A minibinder for a DUF4823 domain-containing protein from Paraburkholderia

Here is our target: MPGLTAKNKAKSFGEDVKKTIIALCVALTACTASYQNQDLAGSGAIPTHLSASSLVYVAMPADGAYESTVYPGSGRTTAQAVAAAFARHGSAVTIADATAPRERVIADARAAGAQFAAVPVISHWEPRATEWSGRPSRMSVSLAMIDVPSGAVVSNVELSGRSRIISFTSTSPDSLLREPIGKYVDGLYSR

And here is the 63-residue binder we start from: DDDYEWWIKFYVVVEDDDGDEYEFYFDYYNDELSFSSDDRDGDDSDKFKRKLKRLMEDFFDGN

The predicted pose of the binder on its target:
Amino acid sequence: MPGLTAKNKAKSFGEDVKKTIIALCVALTACTASYQNQDLAGSGAIPTHLSASSLVYVAMPADGAYESTVYPGSGRTTAQAVAAAFARHGSAVTIADATAPRERVIADARAAGAQFAAVPVISHWEPRATEWSGRPSRMSVSLAMIDVPSGAVVSNVELSGRSRIISFTSTSPDSLLREPIGKYVDGLYSR
Amino acid sequence: DDDYEWWIKFYVVVEDDDGDEYEFYFDYYNDELSFSSDDRDGDDSDKFKRKLKRLMEDFFDGN
């Protein structure tokens, strides 16, 4: 099987990834699984799965906006939904009091004793308050997971929700994201 | 029927020893995981893709 050594000098993921995993911090949305080849597991660069003993710090995102409308409180609502997903697994969770730059989030997470920081960013926040609009509500959140000791981003995903086209009742913005947030966080705890 | 739908998107970049980058795209929708990649063909690339896909499937299937 050519995985690690099928062709000496072969420029392939199996062999080359084994030699070079030292360097990459992900610049774009990435899952921690991208670093789970066998050398990453042995190097400590592969993020550990979370357990109930894992402490999680949740950053405060800026409030969402759509066109020229800012939705006050949407950042806190998002942070609370993220925190609830981790707390459901028994982890202790701290939510930031205010927005902060990445390096301050990491420092505050470290001071709180957290092993991981969850950093949501609202990428789309389009509520439809009136039923006669006929347009769905649409929400999206980018969620980055940071390993606090190293400061490395170990996962980043985009979570989205959309209401059905026809609804006489408006759908709460936070309810659209609760399930994808929960599904992603469940994966962080699963083996 | 549910009154809404949701999905999760992943985008993964891996770099080999020569500095070549490989991009992988996952879309979890309707309880199914879709996978695509910016391919460079090769036996080791195919093995790595299968391993990565299995890890992502385990992540979402949880079992």

At the site, the binder's first strand pairs with the target strand around E158, S160 and R162. Binder Y4, W6, I8 and F10 lie against a target surface that includes V157 and the helix from L176 to Y184, while binder F59 and F60 meet that helix farther along. Every structure and binding effect we discuss is computed, not measured. Each step makes replacements in the incumbent, our best binder so far.

Step 1. We begin with F10->M, D17->E and K49->Y. Only F10 has steady contacts, with target V157 and Y184. The predicted annotation for this set is affinity-neutral, so the starting design stays. The binder shifts, and its F48 finds target L40. M10 keeps the phenylalanine's partners, suggesting that a flexible hydrophobic chain can stand in for the ring.

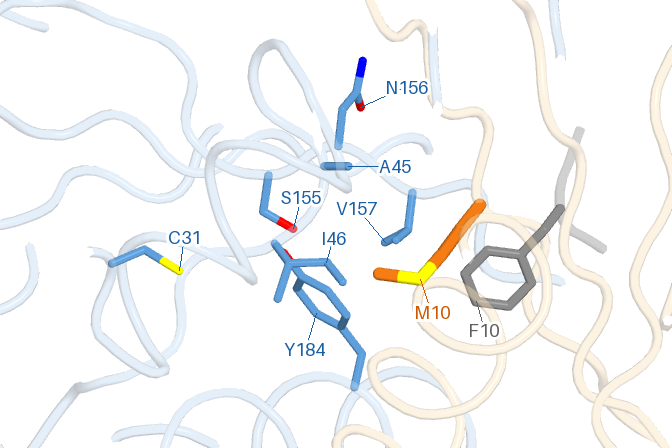
F10->M near target V157 and Y184, with the old side chain gray, the new one orange and target residues blue. Throughout, dashed lines are the polar contacts of just the one model drawn; the discussion ignores those that don't recur across predictions.

Step 2. F10->M returns, with S34->D and L55->E, two positions without steady contacts. Owing to these replacements, the complex is predicted to strengthen, and all three carry forward. In a shifted pose, E55 rests on target I46 and forms a salt bridge with R191, though binder W6 loses its hydrogen bond to E179. The new charge pair is a plausible cause, but it is not tested alone.

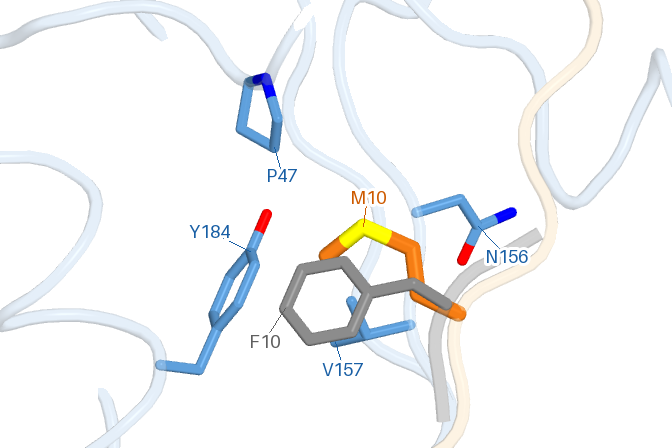
F10->M near target V157 and Y184, with the old binder laid onto the new pose.

Step 3. Next come Y22->Q, D43->E, D61->G and G62->L. Of these, only G62 reaches the target, grazing S190. Predicted binding is better than the incumbent's, and we keep all four. The binder moves, yet none of the new residues holds a steady contact, so the contacts leave this gain unexplained.

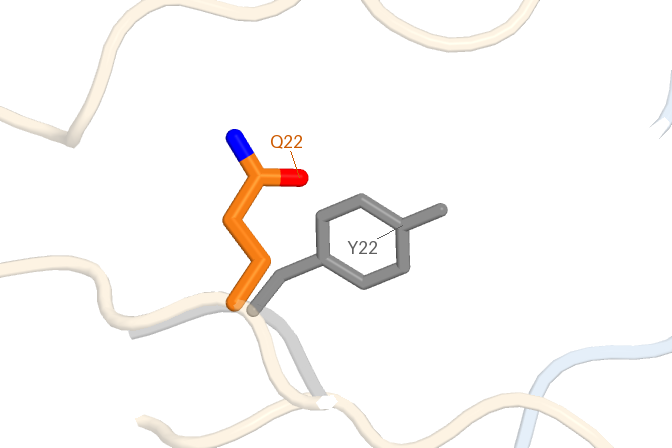
Y22->Q, with the old binder laid onto the new pose and no target residue close enough to draw.

Step 4. We try E23->V and R40->P, neither in steady contact beforehand. The predicted annotation is affinity-enhancing, and this becomes the incumbent. V23 brushes target K18, and P40 sits against T32. As the binder settles differently, its E15, D16 and D17 engage target Q38, A33 and S34. Proline restricts the backbone and may help present the binder to this target loop, although V23 could contribute too.

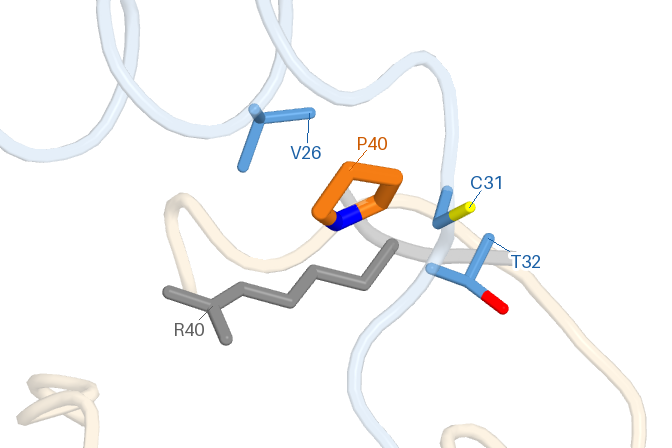
R40->P near target C31 and T32, with the old binder laid onto the new pose.

Step 5. Now F26->V, Y28->L and F48->A. F26 has no steady partner, Y28 leans on target K183, and F48 lies against Y35 and L40. With these replacements the modelled complex weakens, and the incumbent stays. The binder adopts a different pose, where L28 still meets K183 but A48 has no steady contact. Removing two phenylalanine rings may cost both target contact and the binder's internal packing.

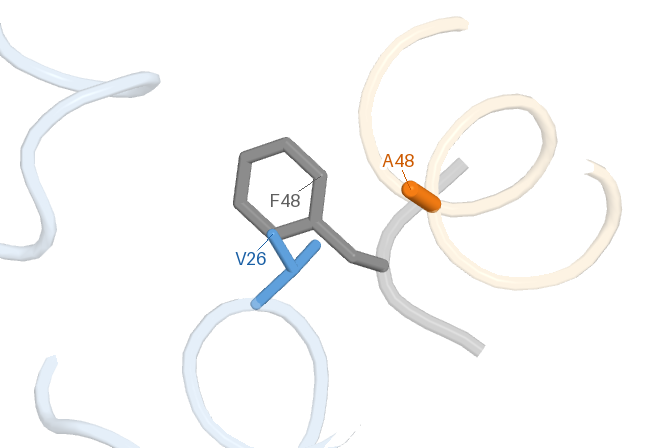
F48->A near target V26, with the old binder laid onto the new pose.

Step 6. Consider E15->R, D44->E, K51->G and L52->F. E15's backbone hydrogen-bonds to target Q38, and D44 bonds to S34 and the backbone of Y35. K51 rests on L40, while L52 skims L40, A45 and I46. Expected binding is far worse than the incumbent's. The binder slides, R15 meets target L24, and the other three lack steady contacts. Glutamate may be too long for the aspartate's bonds, and glycine may loosen the binder's helix.

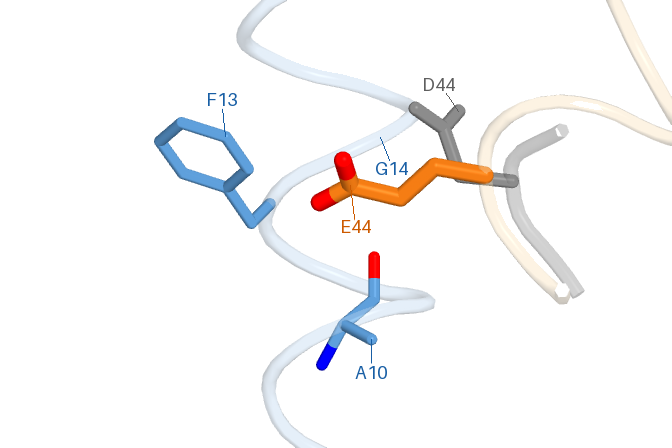
D44->E near target A10, F13 and G14, with the old binder laid onto the new pose.

Step 7. Here we have E15->H, D17->F, Q22->L and K51->W. E15 and K51 touch target Q38 and L40, Q22 lies on A33 and Y35, and D17 hydrogen-bonds along S34 to Q38. The predicted annotation is affinity-reducing. H15 moves to target T32 and F17 to K18 and I21, while L22 and W51 find no steady partner. A phenyl ring cannot reproduce aspartate's hydrogen bonds, which probably contributes.

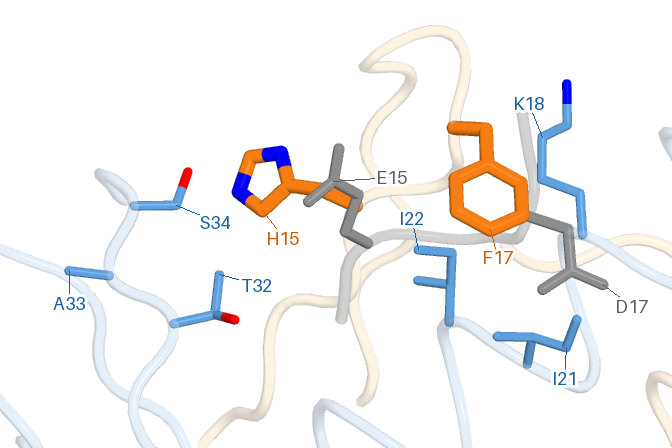
D17->F and E15->H near target K18, I21 and T32, with the old binder laid onto the new pose.

Step 8. We turn to F35->I and M56->L. Binder F35 has no steady target contact, and M56 touches target P47. Owing to this pair, the complex is expected to weaken. L56 meets I46 instead, and the shifted binder loses contacts with target Y184, Q38 and A33. These branched side chains may repack the binder enough to disturb distant contacts.

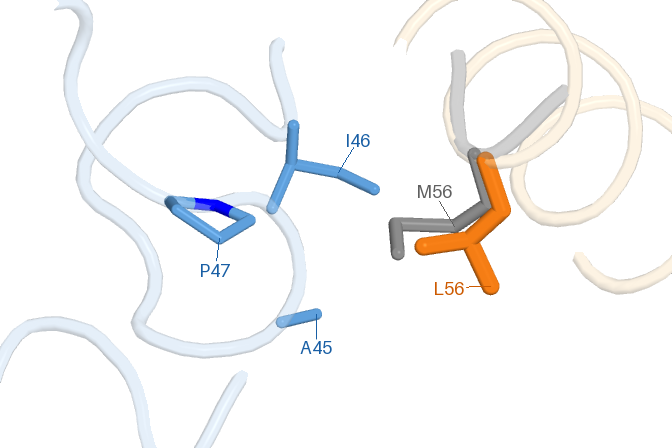
M56->L near target A45, I46 and P47.

Step 9. Take Y25->D and F60->I. Y25 has no steady partner, while F60 rests on target K183 and bonds to it through the backbone. Predicted binding is on par with the incumbent's, which we retain. I60 preserves both interactions, so the ring seems dispensable. Elsewhere, gains at target N156, V157 and Q36 accompany losses at Y184 and Y35.

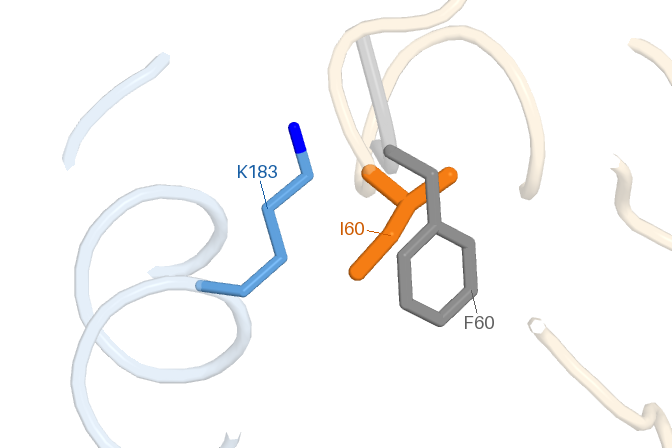
F60->I beside target K183.

Step 10. Next are Y28->L and Y29->H, of which only Y28 touches the target, at K183. The computed annotation is affinity-neutral, and the incumbent stands. L28 keeps that contact, presumably because lysine's hydrocarbon stem also suits leucine. Binder D31 gains a salt bridge to K183 and Y4 a bond to L176's backbone, while D3 releases R164. This suggests that Y28->L was not the main trouble in step 5.

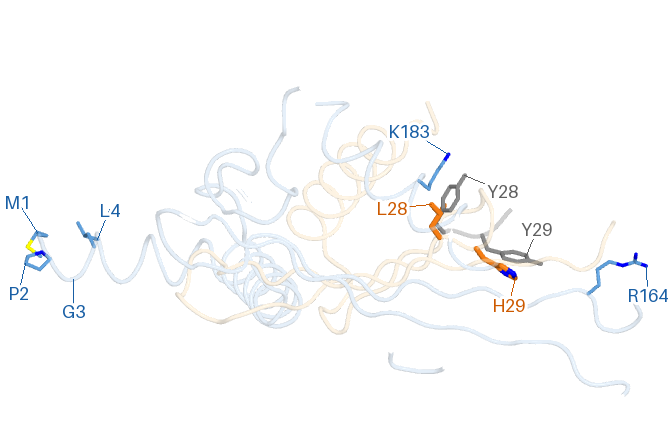
Y28->L and Y29->H, with target residues including R164 and K183.

Step 11. Now E5->R, W6->R and K51->R. E5 pairs with the backbone of target R162, W6 covers E179, P180 and K183, and K51 touches L40. With these arginines, the predicted complex weakens greatly. No reliable pose emerges, so we cannot read new contacts. Losing the tryptophan's broad face and adding positive charge near target R162 and K183 are both possible causes.

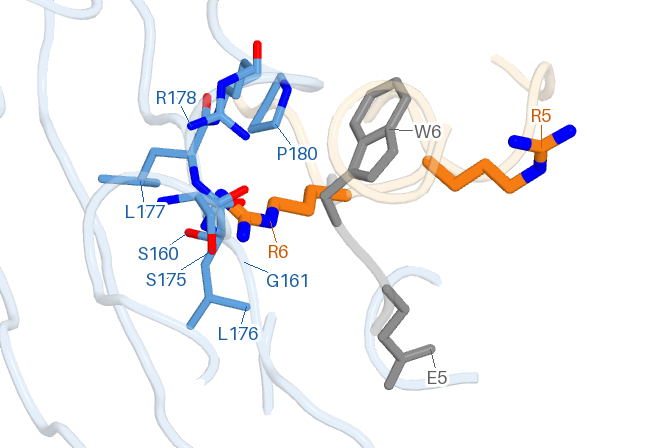
W6->R and E5->R near target S160, R178 and P180, with the variant laid onto the incumbent's pose.

Step 12. We try F48->M and F59->W. F48 lies on target Y35 and L40, and F59 nestles among P47, Y184, G187 and L188. Modelled binding is far worse than the incumbent's. M48 has no steady contact, and W59 bonds to Y184's backbone but leaves P47. The binder's first strand also loses contacts with target Y184, A45 and Y35. The larger ring may push the binder aside, though M48 could equally be responsible.

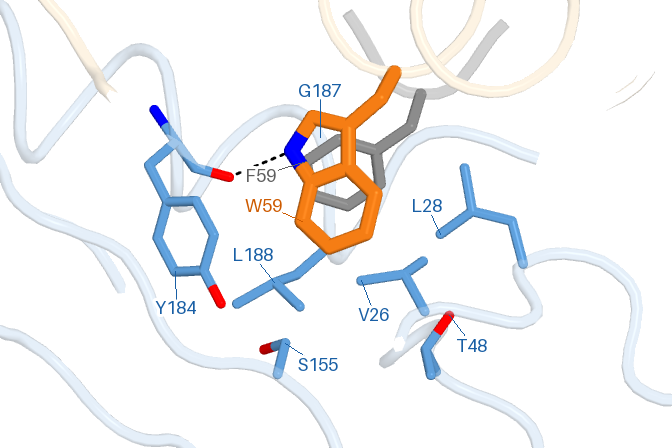
F59->W near target Y184, G187 and L188.

Step 13. Here are Y25->W, D27->N, P40->V and F48->Y. The first two have no steady contacts, P40 touches target T32, and F48 touches Y35 and L40. The predicted annotation is affinity-reducing. None of the new residues holds the target, and neighbouring contacts along its loop slip. Alanine, methionine and tyrosine at 48 have now each lost the contact, hinting at a close fit for phenylalanine, though always alongside other replacements.

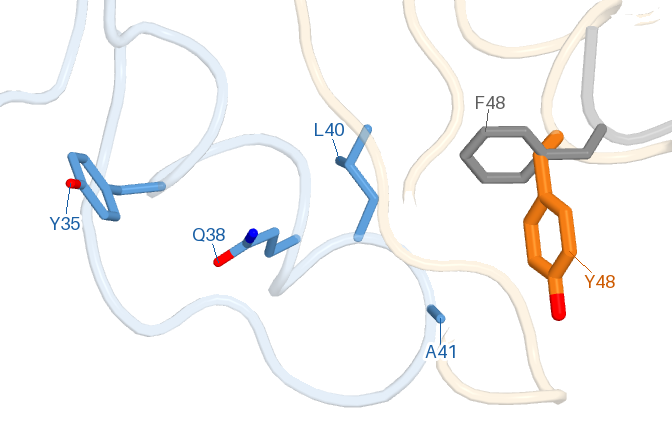
F48->Y near target Y35, Q38 and L40.

Step 14. Next, F24->Y, D39->N and P40->K. Binder F24 and D39 both touch target Y35, D39 with a hydrogen bond, and P40 meets T32. Owing to these replacements, the computed complex weakens. All three positions let go, as do binder E15 and D16. Even conservative changes may upset the fit around Y35, or the loss of proline may free the binder's loop.

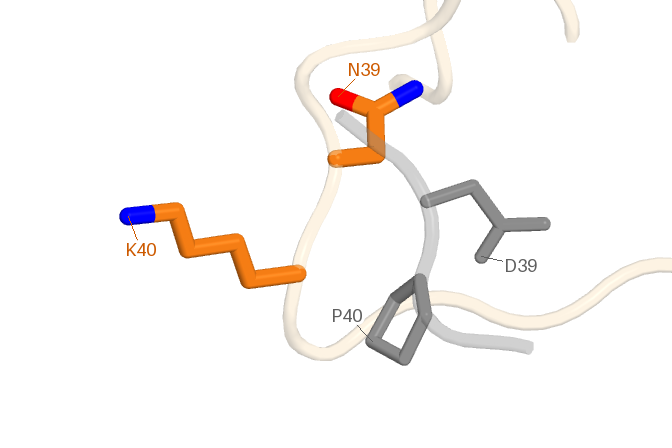
D39->N and P40->K, with the old binder laid onto the new pose and no target residue close enough to draw.

Step 15. Consider D3->K and F24->L. D3 pairs with the backbone of target R164, and F24 touches Y35. Predicted binding is worse than the incumbent's. K3 keeps its pairing and adds a hydrogen bond to T169, but L24 misses Y35, and binder E15 and D16 lose contacts again. That pattern points toward position 24, where phenylalanine may fit better than leucine or tyrosine.

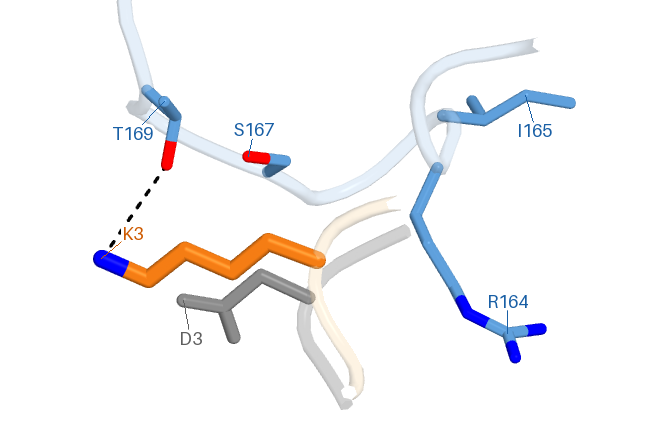
D3->K near target R164, S167 and T169.

Step 16. We have E5->L, W6->E, D17->N and F59->H. E5 pairs with target R162, W6 covers E179, P180 and K183, D17 grips S34 to Q38, and F59 sits between P47 and the target helix. The expected annotation is affinity-reducing. L5 takes over W6's partners, while E6 bonds to S160 and forms a salt bridge with R138. N17 retains only S34 and Y35, and H59 leaves P47. The strand appears to slip its register, which the new salt bridge apparently cannot offset.

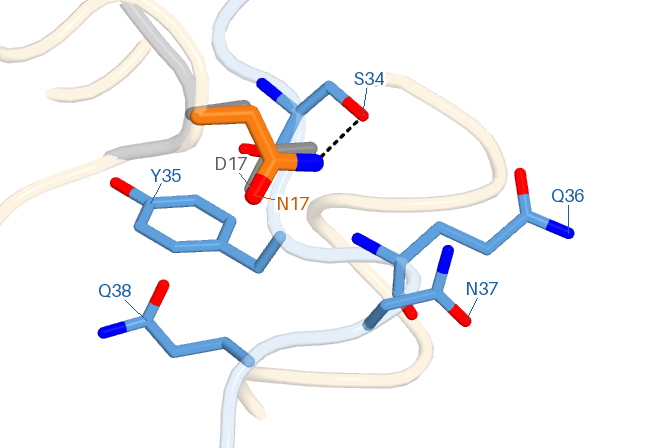
D17->N beside the target loop from S34 to Q38.

Step 17. Now I8->P, Y11->A, F24->L and Y29->F. I8 sits among target L159, P180, K183 and Y184. Y11 grazes N156, F24 touches Y35, and Y29 has no steady partner. With this set, the complex is predicted to weaken sharply, and no dependable pose is found. Proline lacks a backbone NH and suits strands poorly, so it is a likely culprit, though we cannot separate the four.

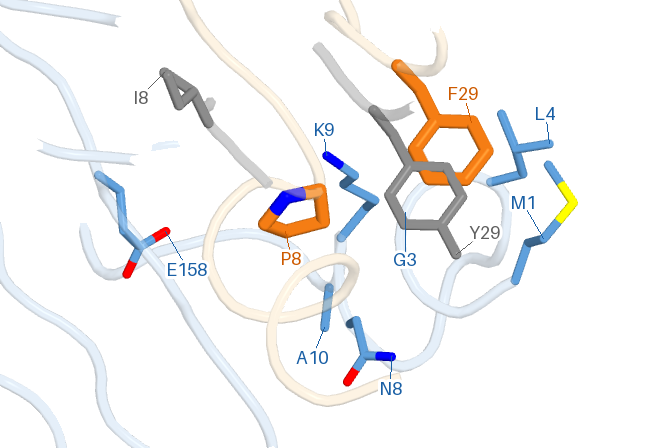
I8->P and Y29->F, with target residues including K9 and E158 and the variant laid onto the incumbent's pose.

Our best design is therefore the one from step 4, carrying the replacements from steps 2, 3 and 4. It has a confidently modelled interface and is predicted to bind far better than the start.

Its sequence is: DDDYEWWIKMYVVVEDDDGDEQVFYFDYYNDELDFSSDDPDGEDSDKFKRKLKREMEDFFGLN

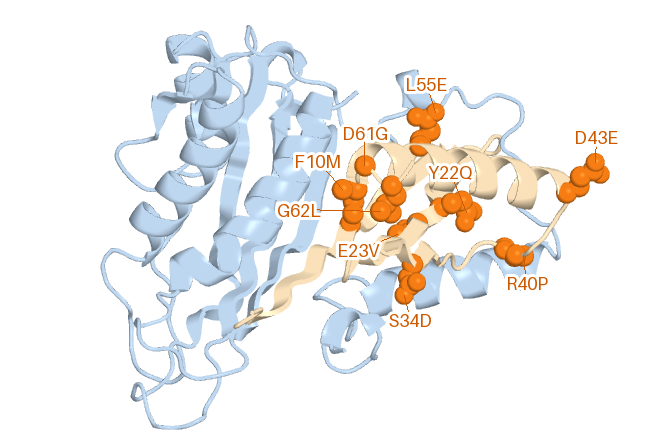
The final complex, with the target pale blue, the binder pale orange and side chains that differ from the start as orange spheres.

So what does this target want? The predictions favor an unbroken binder strand, with positions 3, 5, 7 and 9 pairing along target R164 to E158. They favor aromatics at 4 and 6 against the target helix, and hydrophobic chains at 8 and 10 toward Y184. Phenylalanine at 59 bridges that helix and target P47, with M56 and E55 meeting P47 and I46.

At the target loop around Y35, the predictions favor short, hydrogen-bonding aspartates at binder positions 17, 39 and 44, phenylalanines at 24 and 48, and proline at 40. Positions 10, 28 and 60 appear to accept nonaromatic hydrophobic residues.

Because replacements always come in groups, these preferences are inferences. With that caution, the predictions favor avoiding charge at 6, proline within the pairing strand, and changes to the side chains that surround target Y35.